Scientist: A phenylalanine juts from a helix of our target, a Streptomyces restriction endonuclease, amid charged side chains.

The target is: MNLKRQPQPPEYPQYLSREEIQAATEEAIKHFCHPRLDHRELNDRLTAYLTALMLMVDHQMACRPHDPEHSSRGAALAQARWILDQPPARGCRAEAKRVHALSVRVDDLLRYLPRDERCPTR

The starting binder is: MNPKAEKFVEEAAKALIAAIKSGDFDGEEAERFIRLFKRYLKRHYPKEYEELVKRFFELIERLMQ

Structure prediction before any mutation:
Amino acid sequence: MNLKRQPQPPEYPQYLSREEIQAATEEAIKHFCHPRLDHRELNDRLTAYLTALMLMVDHQMACRPHDPEHSSRGAALAQARWILDQPPARGCRAEAKRVHALSVRVDDLLRYLPRDERCPTR
Amino acid sequence: MNPKAEKFVEEAAKALIAAIKSGDFDGEEAERFIRLFKRYLKRHYPKEYEELVKRFFELIERLMQ
Repeated sequence: MNLKRQPQPPEYPQYLSREEIQAATEEAIKHFCHPRLDHRELNDRLTAYLTALMLMVDHQMACRPHDPEHSSRGAALAQARWILDQPPARGCRAEAKRVHALSVRVDDLLRYLPRDERCPTR
Repeated sequence: MNPKAEKFVEEAAKALIAAIKSGDFDGEEAERFIRLFKRYLKRHYPKEYEELVKRFFELIERLMQ
């Protein structure tokens, strides 16, 4: 590899903002309440967040095989994989239900997101 | 106090109860819905949060009969 070539930043979105992801999971409540909304955009965002969080958690498990939360990470990953393997929802009510189900899986993985270095004045 | 927030609380309570009565939600799914809904209220209506949550559960009680 050349001097300037890779290495890559992670292959998931550059910034996994806890706030942005949480806002998306909370927005799923509105979609559940209003099944006739267009669910596509939120479904795609939640799927992207879930995939990125799964990559992060998978990496954590590889790097920390003796972490006390290793098995809980594995269980959360399995549930996330299961929901992503389901066939596309058909009909507005089923799609609204799927968006909510995705939000629950995303929320589960958020507990493994490291806290940002915030407060620059800290 | 916010009319939009009160309407959303009513819509959420009705949707949750309908999901429970239809069998779409078990107890865990209902609890997860409530947790995310409360987070939504805290984010968007922080000053009215306690009142809106109280209103939500009052409606839940009524809808469950």

How should I read what follows?

Colleague: Every complex is a model, and every binding outcome is a prediction drawn from it, not a measurement. Each trial edits the binder and is compared with the working design, the best so far.

Scientist: What does R39D do, in the binder's second helix?

Colleague: Predicted affinity rises, so it enters the working design. Arg39 packs on target Glu26 and forms a salt bridge with Asp107, whereas aspartate makes no steady contact. Elsewhere, binder Glu29 replaces Asp24 as the salt-bridge partner of target Lys97, and binder Phe25 packs on that lysine. The benefit may come from this rearrangement.

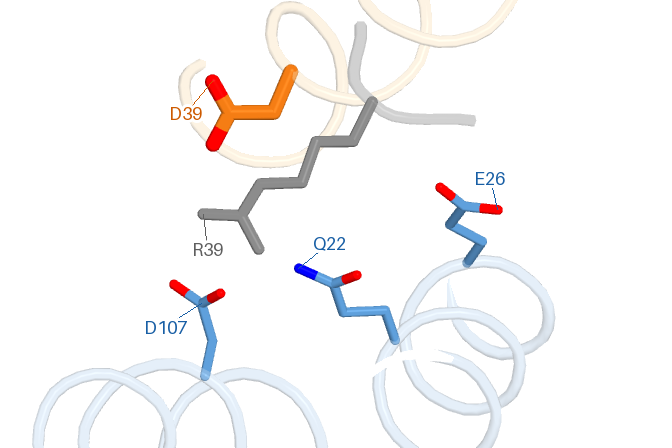
R39D near target Gln22, Glu26 and Asp107, with the old side chain gray, the new one orange and target residues blue. Throughout, dashed lines are the polar contacts of just the one model drawn; a bond that most other predictions lack is treated as absent in the text.

Scientist: And L36S, a turn earlier?

Colleague: That is expected to hurt badly. Leu36 rests against target Val104 and Asp107, and with serine the model finds no convincing way to dock. Serine is probably too small and polar to cover that surface.

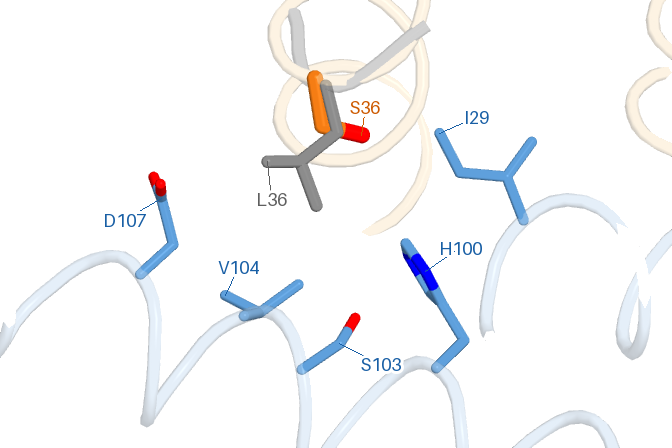
L36S laid onto the earlier pose, near target His100, Val104 and Asp107.

Scientist: What about R32N/D39K, both in the second helix?

Colleague: The pair is predicted to improve binding and is carried forward. Asn32 keeps the arginine's packing on target Val104, giving up salt bridges to Asp107 and Asp108 but removing a positive charge near Arg105. Binder Lys39 now pairs with Asp107. Relieved repulsion and the new bridge are both plausible causes, and neither edit can take sole credit.

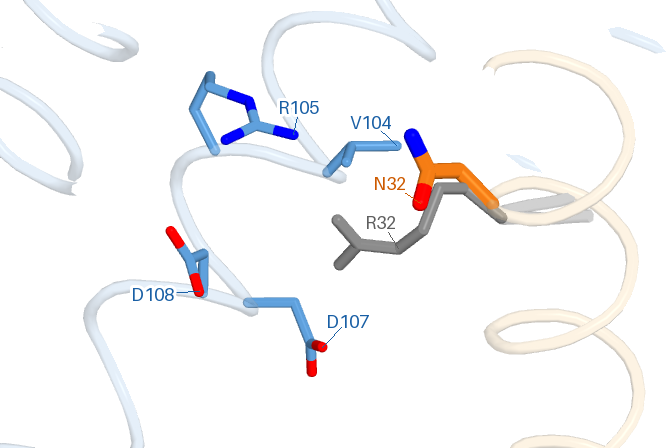
R32N beside target Val104, Arg105, Asp107 and Asp108.

Scientist: Suppose that asparagine changes again, with N32F?

Colleague: Predicted affinity falls sharply. The ring still packs on target Val104, but binder Leu36 moves off that valine and onto Ile29. The added bulk may displace a useful neighbor.

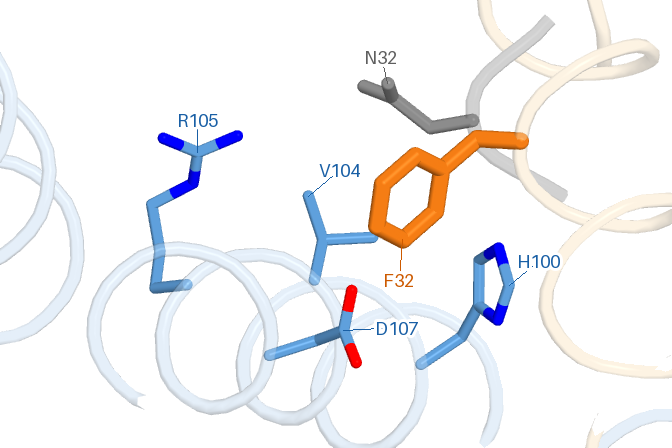
N32F near target His100, Val104 and Arg105.

Scientist: How does A15S/K39E fare, with an edit in each helix?

Colleague: It is expected to reduce affinity greatly. Ala15 nestles against target Phe32 and Cys33, while serine keeps only Phe32. Binder Glu39 loses the bridge to Asp107. Since aspartate at 39 does well earlier, I suspect the polar serine in a nonpolar spot, but the edits aren't separated.

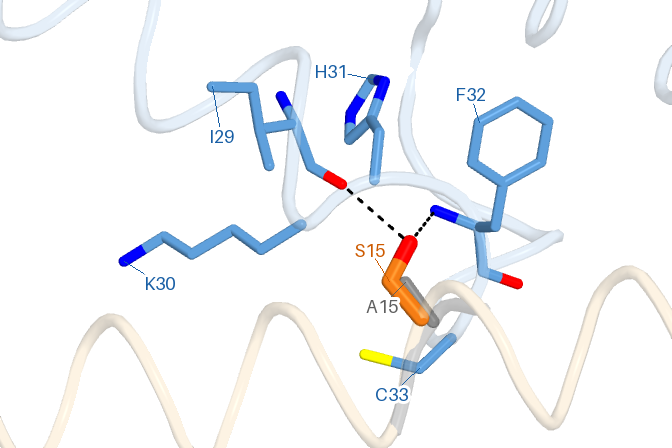
A15S near target Phe32 and Cys33, with the old binder laid onto the new pose.

Scientist: And A19I, farther along the first helix?

Colleague: It is predicted to impair binding severely. Isoleucine keeps alanine's contact with target Phe32 and reaches Arg93 too, but binder Ala15 loses Cys33. Perhaps the branched side chain stops the helix from lying close, despite the extra contacts.

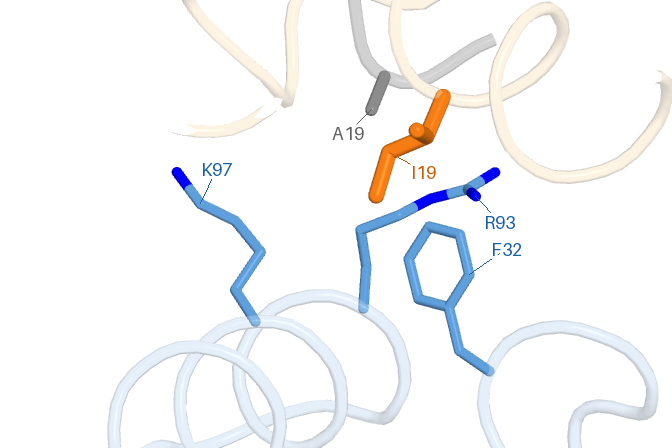
A19I beside target Phe32, Arg93 and Lys97.

Scientist: What happens with F25I/N32E, in the loop and second helix?

Colleague: Predicted affinity falls a long way. Phe25 lies against target Phe32 and Lys97, whereas isoleucine only grazes Phe32 and Arg93. Binder Glu32 lets go of Val104. The whole binder shifts, pulling both first-helix alanines off target Phe32 and breaking its Glu11 hydrogen bond to His34. Either edit could be responsible.

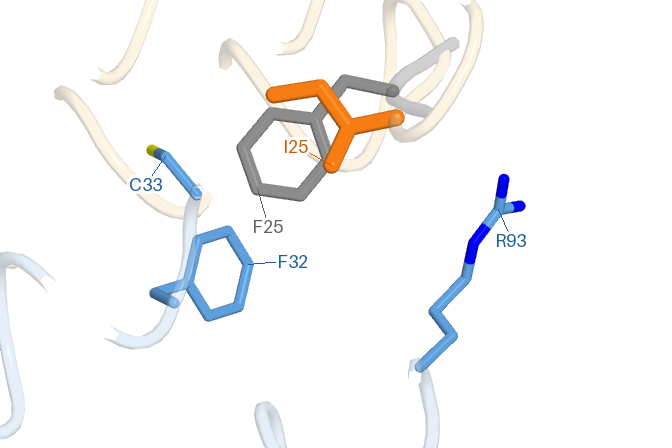
F25I near target Phe32, Cys33 and Arg93, with the old binder laid onto the new pose.

Scientist: What about F8Y, early in the first helix?

Colleague: Predicted affinity is essentially unchanged, so the working design keeps Phe8. That ring packs on target Ile29 and Lys30. Tyrosine retains Ile29 and hydrogen-bonds to the Lys30 backbone, which may only repay the cost of taking its hydroxyl out of water.

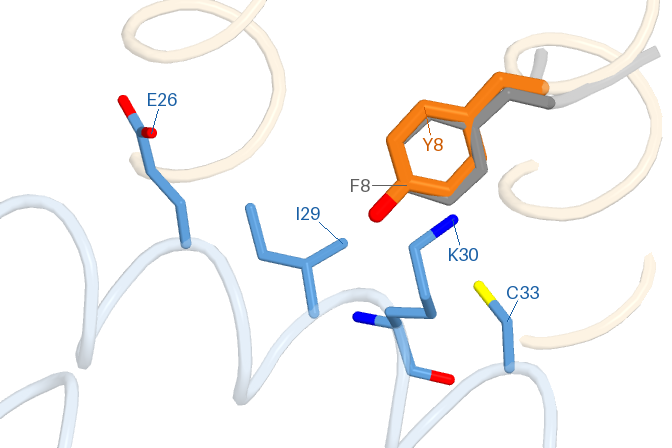
F8Y near target Ile29, Lys30 and Cys33.

Scientist: And F33S/K39Y, in the second helix?

Colleague: Together they are predicted to diminish binding drastically. No reliable docked arrangement emerges. Binder Phe33 normally spans target Ile29, Phe32 and His100, which serine could hardly do, and tyrosine lacks lysine's charge for Asp107. Losing the central ring seems the likelier cause, though it isn't tested alone.

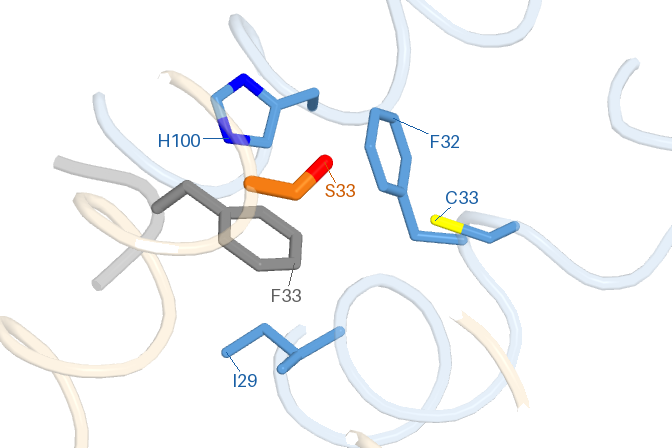
F33S near target Ile29, Phe32 and His100.

Scientist: What does R43N do, late in that helix?

Colleague: It is expected neither to help nor to hurt, and isn't adopted. Arg43 packs on target Gln22 and forms a salt bridge with Glu26. Asparagine hydrogen-bonds to Glu26 instead, so a neutral polar partner seems sufficient at this edge.

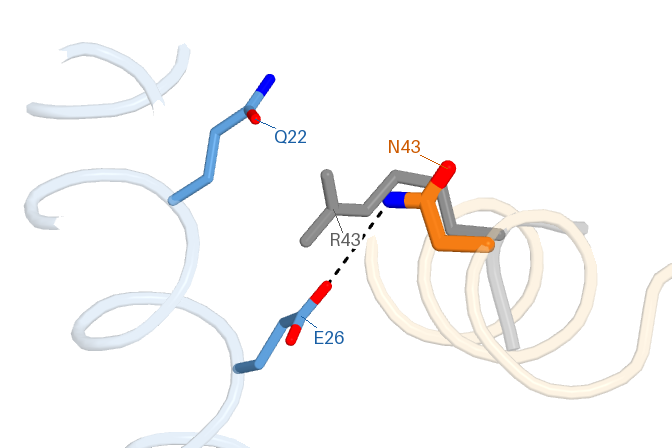
R43N beside target Gln22 and Glu26.

Scientist: How about F25V/L36S, in the loop and second helix?

Colleague: The combination is expected to reduce affinity heavily. Valine keeps target Phe32 but loses Lys97. Serine trades leucine's packing on Val104 and Asp107 for a hydrogen bond to target His100, and the binder settles differently. Given its effect alone, L36S could account for this outcome.

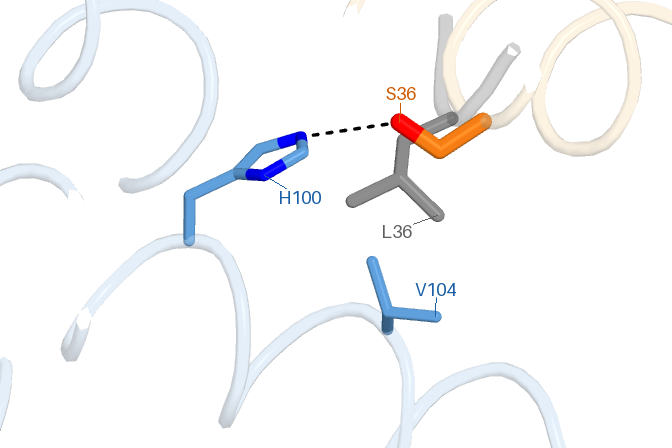
L36S near target His100 and Val104, with the old binder laid onto the new pose.

Scientist: And A15W/R43K, one in each helix?

Colleague: Predicted affinity falls steeply. Tryptophan keeps target Phe32 and Cys33, adds Pro35 and hydrogen-bonds to the Cys33 backbone, but binder Glu11 loses its bond to His34. Lysine preserves the bridge to target Glu26 and hydrogen-bonds to Gln22. That conservative swap makes crowding by tryptophan my guess, without proving it.

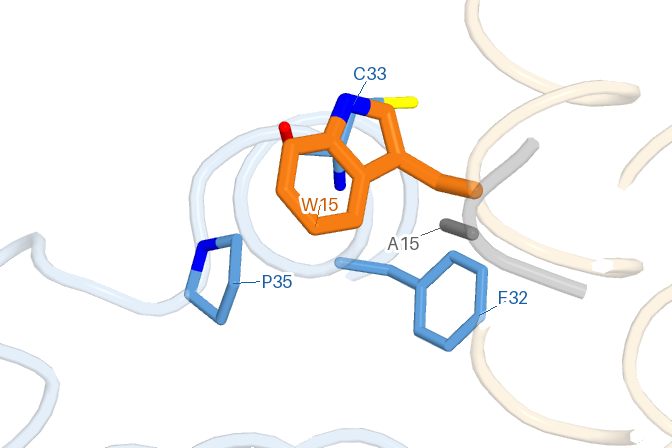
A15W beside target Phe32, Cys33 and Pro35.

Scientist: What about F25S, in the loop?

Colleague: It is predicted to leave binding about the same, and Phe25 stays. Serine merely brushes target Phe32 and Lys97, where the ring packs against both. The ring therefore looks dispensable, which suggests that losing it doesn't by itself explain the two paired edits involving this position.

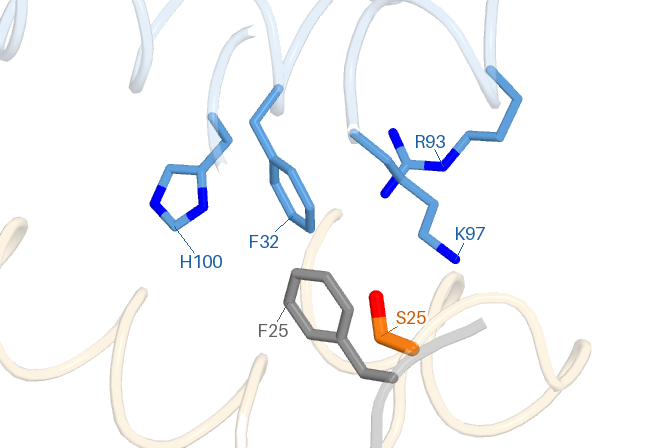
F25S near target Phe32, Arg93 and Lys97.

Scientist: And E29Y, near the start of the second helix?

Colleague: That is expected to hurt. Glutamate's salt bridge with target Lys97 gives way to tyrosine packing on Lys97 and His100, and binder Asp24 loses its bridge to Arg93. This basic patch appears to prefer an opposite charge to a ring.

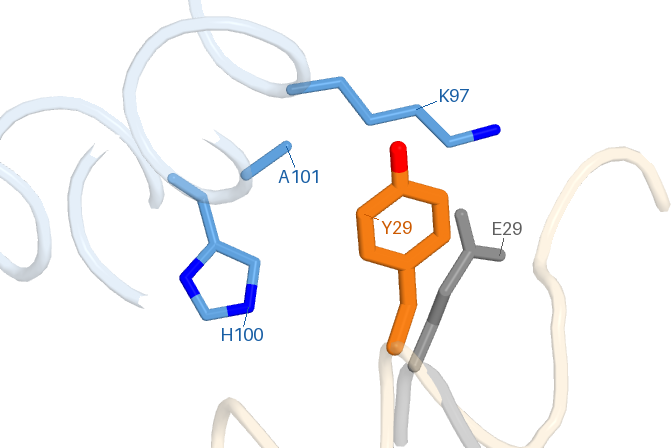
E29Y beside target Lys97, His100 and Ala101.

Scientist: What comes of E11Y/L36E, across the two helices?

Colleague: They are predicted to impair binding greatly. Tyrosine abandons glutamate's hydrogen bond to target His34 and leans on Lys30 and His31. Binder Glu36 still touches Val104 but leaves Asp107, possibly repelled by its like charge. The binder shifts, and its Arg35 also loses Asp107. Both edits may contribute.

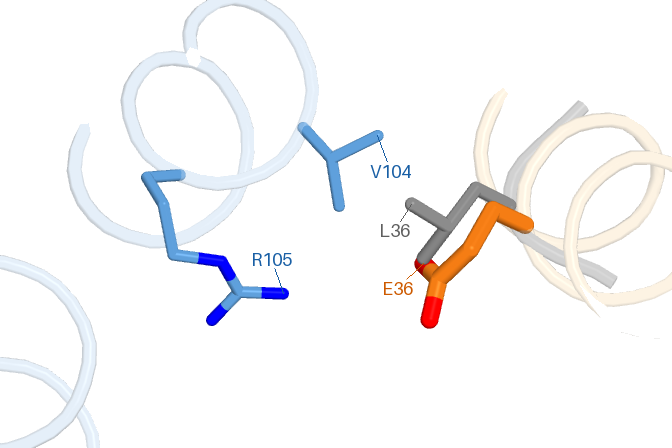
L36E near target Val104 and Arg105, with the old binder laid onto the new pose.

Scientist: And E11A, in the first helix?

Colleague: Predicted affinity falls substantially. Alanine cannot hydrogen-bond to target His34 and only skims Cys33. With no other edit involved, this suggests that glutamate's bond is an important anchor.

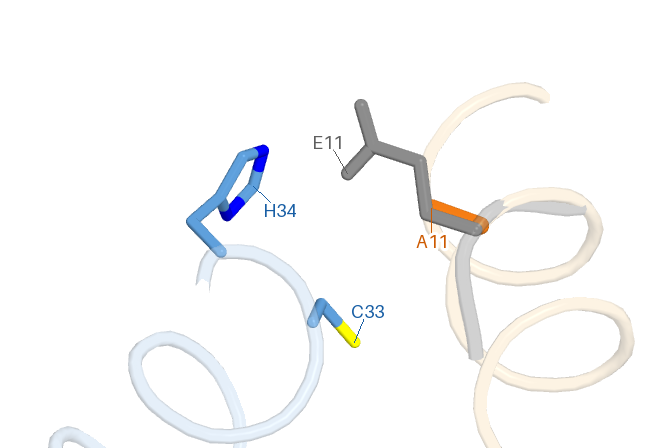
E11A beside target Cys33 and His34.

Scientist: Which design comes out best overall?

Colleague: The working design from the third trial, carrying R32N/R39K relative to the start. It is predicted to bind far better than the starting binder, with a confidently modeled interface.

Its sequence is: MNPKAEKFVEEAAKALIAAIKSGDFDGEEAENFIRLFKKYLKRHYPKEYEELVKRFFELIERLMQ

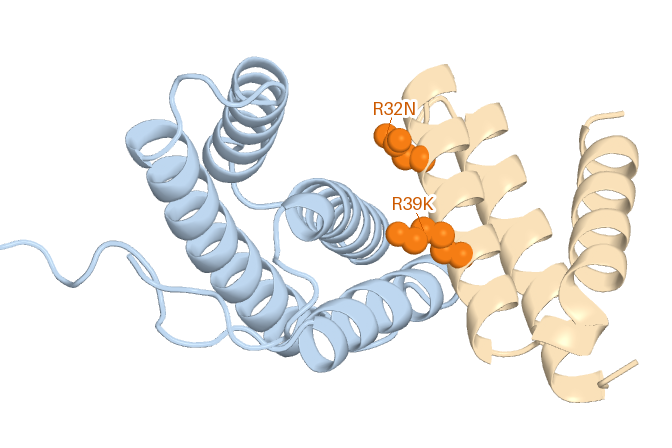
The final complex, with the target pale blue, the binder pale orange and side chains that differ from the start as orange spheres.

Scientist: So what does this target want from a binder?

Colleague: The predictions favor a close-fitting nonpolar center: binder Leu36 on target Val104, small alanines at 15 and 19 against target Phe32, and probably binder Phe33 across Ile29, Phe32 and His100. Around it they favor polar partners, especially binder Glu11 for His34 and binder Glu29 for Lys97. Binder Asn32 and Lys39 are favored as a pair beside target Val104 and Asp107.

There is some freedom at binder positions 8, 25 and 43, which accept tyrosine, serine and asparagine respectively. The predictions argue against bulk at 19, 32 and probably 15, polar replacements at 36, and giving up either of those glutamates. Extra contacts alone are no reason to expect tighter binding.